# Antibody mutations at the surface of a nuclear transport factor 2 family protein

The surface covered by the antibody Fv combined aromatic side chains, a glycine-rich helical stretch and strands bearing both acidic and basic residues. It belonged to a nuclear transport factor 2 family protein from Ignavibacteriota. All structures and binding outcomes described here were computed, not measured.

Target sequence: MFFFFICLSFLISTAYSQTKEDSFSIKICAANYIEGFYEGNSERIEKALHPELSKRVIRTDPQSGMQRLDRLSALTLINITKGGGGKSIPQDQRIFEFKILYITGSNASVRKVAKGFFEYIHLVKRAGEWKIINVLWDFVQN

Starting design: VH: QVQLQQSGPELVRPGASVKMSCKASGYRFKHSGMHWVKQRPGQALEWIGMIIPGLHFFTLNQKFRGKATLNVDKSSNTAYMQLSSLTSEDSAVYYCARGDFLSMYWGQGTTLTVSS VL: DIQMTQSPASLSASVGETVTITCRASENVSDYLTWYQQKQGKSPQLLVYNEGKPAEGVPSRFSGSGSGTQFSLKINSLQPEDFGGYFCQHDDELLATFGGGTKLEVK

Predicted complex (target, then binder):
Amino acid sequence: MFFFFICLSFLISTAYSQTKEDSFSIKICAANYIEGFYEGNSERIEKALHPELSKRVIRTDPQSGMQRLDRLSALTLINITKGGGGKSIPQDQRIFEFKILYITGSNASVRKVAKGFFEYIHLVKRAGEWKIINVLWDFVQN
Amino acid sequence: QVQLQQSGPELVRPGASVKMSCKASGYRFKHSGMHWVKQRPGQALEWIGMIIPGLHFFTLNQKFRGKATLNVDKSSNTAYMQLSSLTSEDSAVYYCARGDFLSMYWGQGTTLTVSS
Amino acid sequence: DIQMTQSPASLSASVGETVTITCRASENVSDYLTWYQQKQGKSPQLLVYNEGKPAEGVPSRFSGSGSGTQFSLKINSLQPEDFGGYFCQHDDELLATFGGGTKLEVK
């Protein structure tokens, strides 16, 4: 009987350690994405992004009411970051809320809220590394 | 009605910097992109970059990285572009344009002359 | 980056003629190709957007067409006010690219 309790205790400890490692790695990946953008650090952004990333928004023209799907690739986000596109964002408009919603195997969902807009972020784990593969965002409606 | 009023002509020396303005009205300034475009005399339009005022987010043509800096003042609905380390190749008309993905409305242009 | 090749660079025509200006993209592009008219000394003005939709107040003699890598602006029955510059533009991923332009001159 004591072998059984020792084995169960080891399995619980191993599972808890693995979940904590995934949460930590997801936070680092998200930090590379978010902070890399604000810093103009294209190397941090590139580490965070899956090469097939798609970041999408539906935008509406307020005069005509017409809608357009805009999207950004990983390469475009890396180039925007290298060009300093995020460095002008005032500190009070940078990330307000970050929350891991779900971790399921090699998949994770995260929500980010900044002043005036939000992002839903999907991450995947491949070869032990978490990468962002989808972002869906919009302005906060008033 | 969309209106974009650009700042007046600039005459500057090589090596200096210049800051141009574009005051917007008649649309939601925060949510529409503001583009900047260069046109040398008799030449094609050259896209410099775009800023989304509500996000203070901008994109640049790689050619203008380190040359152009884009910014906004949301309280005055005004976009700004700074050009640094000016040379004679920077002499051009510069346009702002409200760059909604579906349409673009242009300012009147700002003439920059870089002369020794 | 997508390259936009506009042709011809220069075109002479008479009032009443029909002309066609083309833009070729280096890769297949989506719905977001736009045509501008630019009179000498003036800022560009929107003519046609989304490959064929006319801007408000644009005469019906202007029409846009095309998809993929090939796009055209057709001007039926040229009027004196139609002479000037014409530019195509593609935008995607918050980046824009202009064609080299076409100068339409009276013959």

Antibody residues are labelled VH or VL and numbered sequentially along each chain; unlabelled residues belong to the target.

## Tryptophan in place of VH Ile52

VH Ile52, in CDR-H2, rested against Phe139. With tryptophan there, the design was predicted to bind worse than the start. The indole still met Phe139, but contacts with Gly84 and Gln93 disappeared elsewhere, suggesting that its bulk disturbed the surrounding fit.

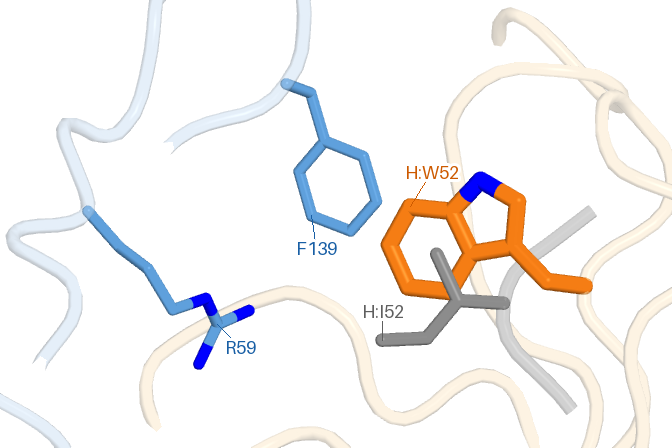
Tryptophan (orange) in place of VH Ile52 (gray), with target residues Arg59 and Phe139 (blue). Each close-up shows one of several predicted models, with close polar atoms joined by dashes; the discussion ignores those that don't recur across predictions.

## Histidine in place of VH Tyr105

VH Tyr105, in CDR-H3, only grazed Gln63. Histidine left predicted binding essentially unchanged, and the starting design was retained. The pose shifted and the histidine found no lasting partner, consistent with a peripheral position.

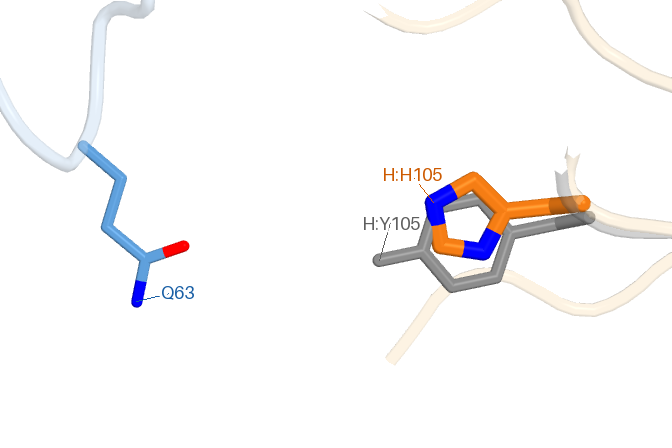
Histidine in place of VH Tyr105, with Gln63.

## Isoleucine in place of VL Glu93

In CDR-L3, VL Glu93 lay against Leu72 and Thr76 and hydrogen-bonded to Ser73 and Thr76. The isoleucine variant was predicted to bind better and became the best design so far. In a shifted pose, its side chain met Arg59, Trp137 and Phe139, while its backbone hydrogen-bonded to Asp70. Covering this aromatic patch with a nonpolar group probably outweighed the lost polar contacts.

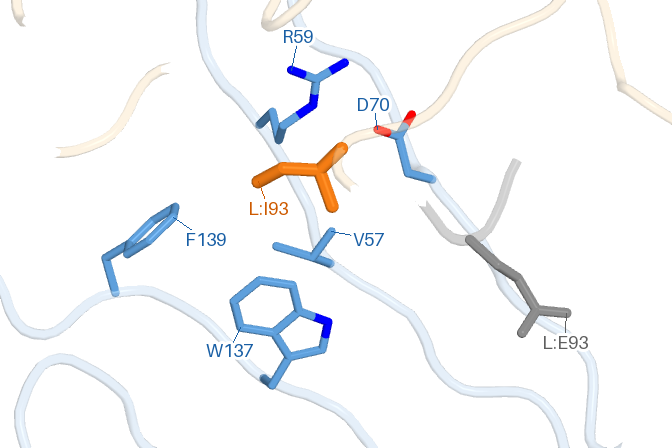
Isoleucine in place of VL Glu93, with Arg59, Trp137 and Phe139, the earlier binder superimposed on the new pose.

## Asparagine and lysine in place of VH Leu55 and VH Phe58

Within CDR-H2, VH Leu55 touched Gly116, Phe117 and Phe139, while VH Phe58 covered Gly84, Gly85 and Ser88. The double mutant was predicted to bind far worse and was discarded. Asparagine left the aromatic patch, and lysine retained only Ser88 as a partner. Lost nonpolar packing was a plausible cause, although neither mutation could be blamed alone.

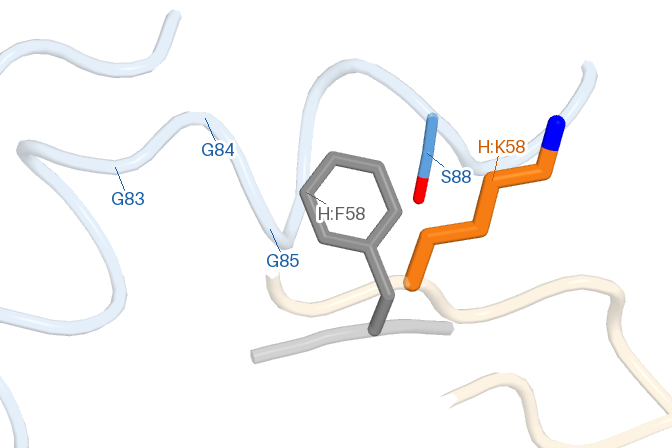
Lysine in place of VH Phe58, with Gly84, Gly85 and Ser88.

## Histidine in place of VH Leu55

VH Leu55, bridging Gly116, Phe117 and Phe139, was next mutated alone. Histidine gave a design predicted to bind worse. It kept Gly116 and Phe139 but lost Phe117, and VH His31 parted from Phe139. The polar ring apparently suited these phenylalanines less well than leucine, which stayed.

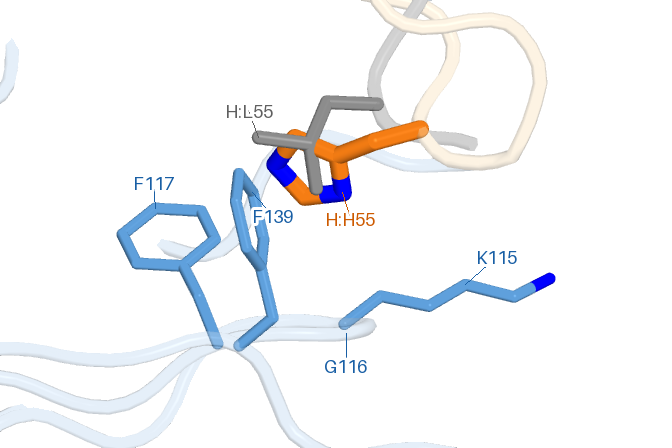
Histidine in place of VH Leu55, with Gly116, Phe117 and Phe139.

## Phenylalanine in place of VL Leu95

VL Leu95, in CDR-L3, contacted Ile80. Predicted binding worsened with phenylalanine, which was not kept. The ring lost Ile80 and merely brushed Leu72 and Thr76, perhaps because it fitted poorly beside the helix.

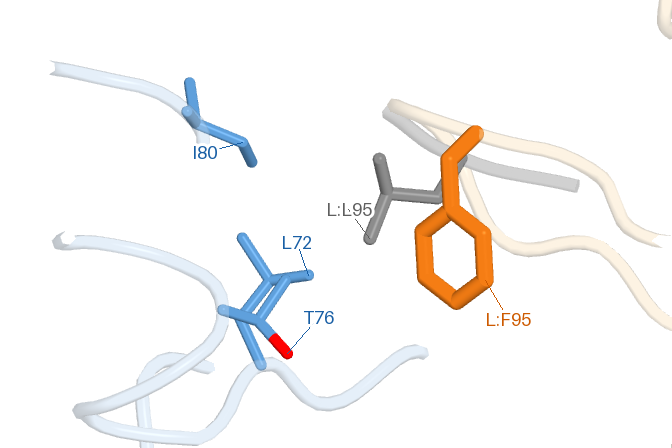
Phenylalanine in place of VL Leu95, with Leu72, Thr76 and Ile80.

## Aspartate in place of VL Tyr32

VL Tyr32, in CDR-L1, lay along Arg68 and Leu69 and hydrogen-bonded to the Leu69 backbone. The aspartate design was predicted to bind worse than the best design so far. It formed a salt bridge with Arg68, but losing the backbone bond and placing negative charge beside Asp70 probably cost more.

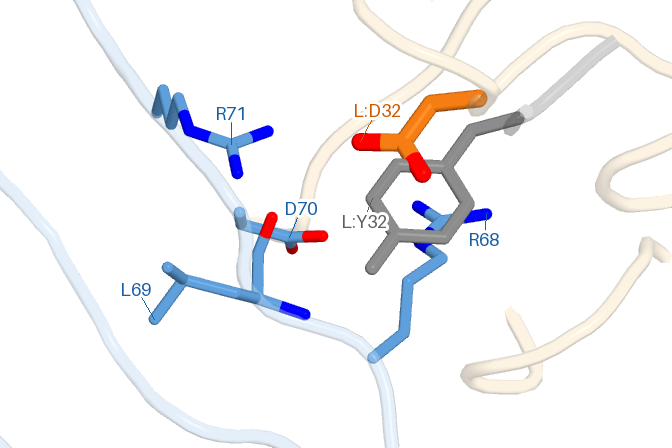
Aspartate in place of VL Tyr32, with Arg68, Leu69 and Asp70.

## Histidine in place of VL Tyr32

The same tyrosine, partner to Arg68 and Leu69, was then exchanged for histidine. This design was predicted to bind better and was carried forward. Histidine preserved the Leu69 backbone bond and sat against Arg68 and Asp70, where a compact polar ring may have fitted more comfortably. CDR-H3 contacts also rearranged, so the gain may not have been wholly local.

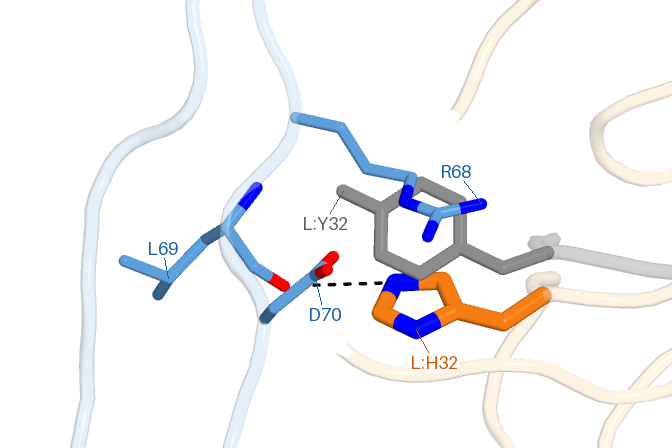
Histidine in place of VL Tyr32, with Arg68, Leu69 and Asp70.

## Glutamine and tryptophan in place of VL His32 and VL Asn50

VL His32 held the Leu69 backbone, and VL Asn50, in CDR-L2, hydrogen-bonded to Arg68. Mutating both worsened predicted binding, so neither change was adopted. Glutamine only skimmed the strand, while tryptophan leaned on Arg68. The lost hydrogen bonds offered a likely explanation, though each mutation's share remained unknown.

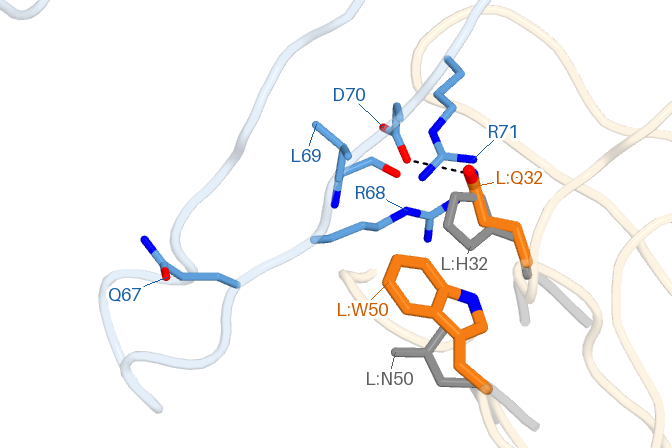
Glutamine and tryptophan in place of VL His32 and VL Asn50, with Arg68, Leu69 and Asp70.

## Arginine in place of VH Leu55

VH Leu55 still contacted Gly116, Phe117 and Phe139. With arginine, the Fv was predicted to bind worse than the best design so far. Arginine hydrogen-bonded to the Gly116 backbone and touched Phe139 but, like histidine, lost Phe117, again suggesting a preference for nonpolar packing.

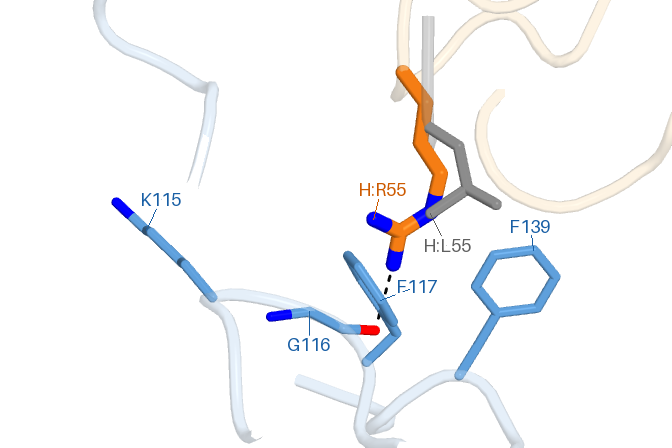
Arginine in place of VH Leu55, with Gly116, Phe117 and Phe139.

## Serine in place of VL His32

VL His32 engaged Arg68, Asp70 and the Leu69 backbone. The serine variant was predicted to bind far worse, and histidine remained. Serine hydrogen-bonded to Arg68 and Asp70, but the Leu69 bond vanished, as did that between VL Asn50 and Arg68. It was probably too short to substitute for the ring.

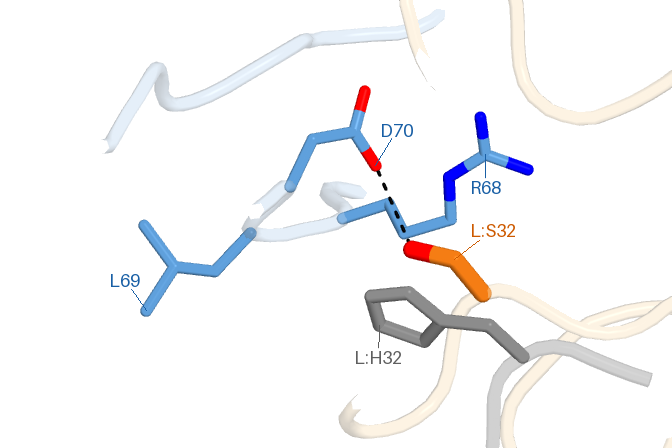
Serine in place of VL His32, with Arg68, Leu69 and Asp70.

## Isoleucine in place of VH Leu102

VH Leu102, in CDR-H3, rested on Asp61 and Met66. The isoleucine design was predicted to bind about as well and was not adopted. Both contacts persisted, suggesting tolerance of altered branching.

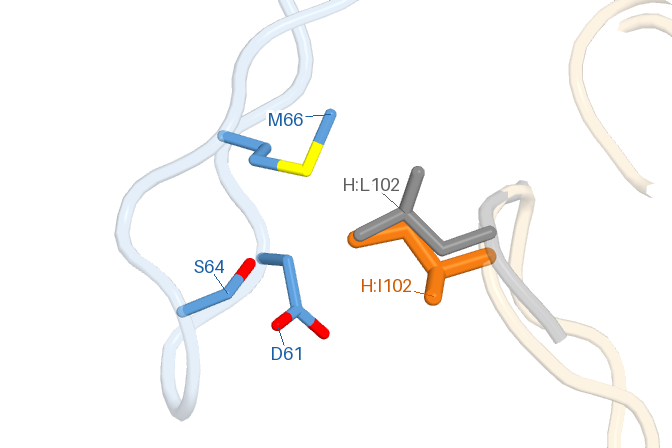
Isoleucine in place of VH Leu102, with Asp61 and Met66.

## Phenylalanine and leucine in place of VH Gly99 and VH Phe101

In CDR-H3, the VH Gly99 backbone hydrogen-bonded to Arg59, while VH Phe101 spanned Arg59, Thr60, Asp61, Gln67 and Arg68. Together the mutations improved predicted binding, and both were kept. VH Phe99 preserved the backbone bond, and VH Leu101 added Met66 to its predecessor's contacts. Nearby, VH Asp100 gained a salt bridge with Arg59, and the VH Ser103 backbone bonded to Asp61. The loop seemingly settled more favorably, although neither mutation could be credited separately.

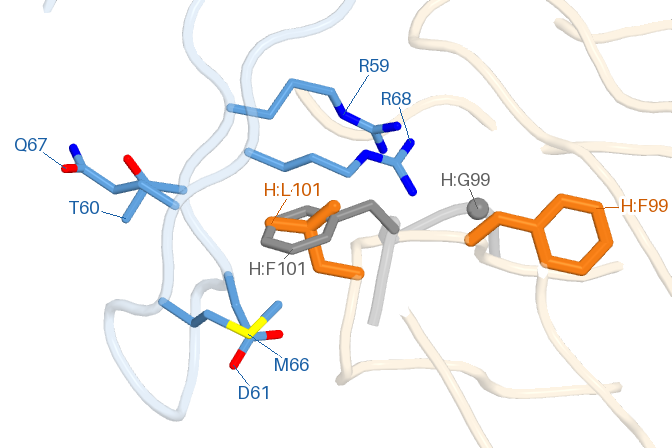
Phenylalanine and leucine in place of VH Gly99 and VH Phe101, with Arg59, Asp61, Met66 and Arg68.

## Arginine in place of VH His56

VH His56, in CDR-H2, touched Pro90 and hydrogen-bonded through its backbone to Ser88. Arginine made little difference to predicted binding and was not retained. The backbone bond survived while the Pro90 contact did not, implying that this side chain mattered little.

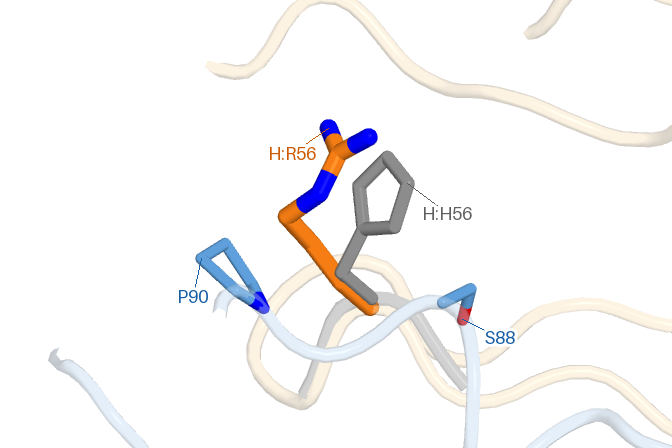
Arginine in place of VH His56, with Ser88 and Pro90.

## The combined mutations and the target's preferences

The best design overall carried VL Ile93, VL His32, VH Phe99 and VH Leu101. It was predicted to bind far better than the start, with a confidently modelled interface.

Final design: VH: QVQLQQSGPELVRPGASVKMSCKASGYRFKHSGMHWVKQRPGQALEWIGMIIPGLHFFTLNQKFRGKATLNVDKSSNTAYMQLSSLTSEDSAVYYCARFDLLSMYWGQGTTLTVSS VL: DIQMTQSPASLSASVGETVTITCRASENVSDHLTWYQQKQGKSPQLLVYNEGKPAEGVPSRFSGSGSGTQFSLKINSLQPEDFGGYFCQHDDILLATFGGGTKLEVK

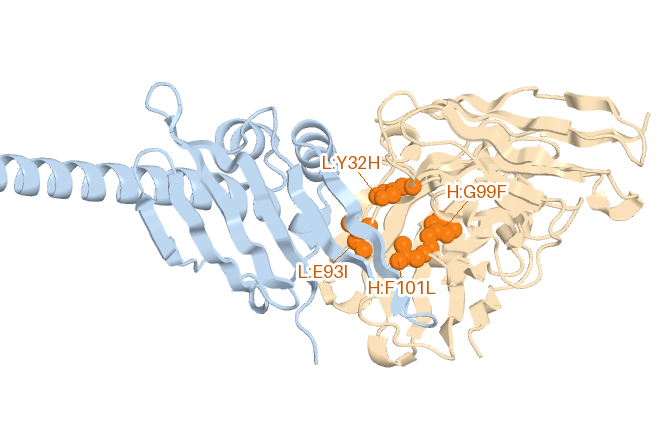
The final complex, with the target pale blue, the binder pale orange and the mutated side chains as orange spheres.

The predictions favored aliphatic side chains on the target's aromatic surface: leucine at VH 55 against Phe117 and Phe139, and isoleucine at VL 93 against Val57, Arg59 and Trp137. Along the charged strands, they favored a ring at VL 32 able to hydrogen-bond to the Leu69 backbone, preferably histidine, and the pairing of VH Phe99 with VH Leu101. VH Asp100 and VL Asp91 supplied salt bridges there, while VH Phe57 and VH Phe58 covered the glycine-rich stretch, although none of these was mutated alone.

The predictions disfavored polar or charged residues at VH 55, short side chains at VL 32, and bulky aromatics at VH 52 or VL 95. A new salt bridge or hydrogen bond did not appear to compensate for losing Phe117 or the Leu69 backbone.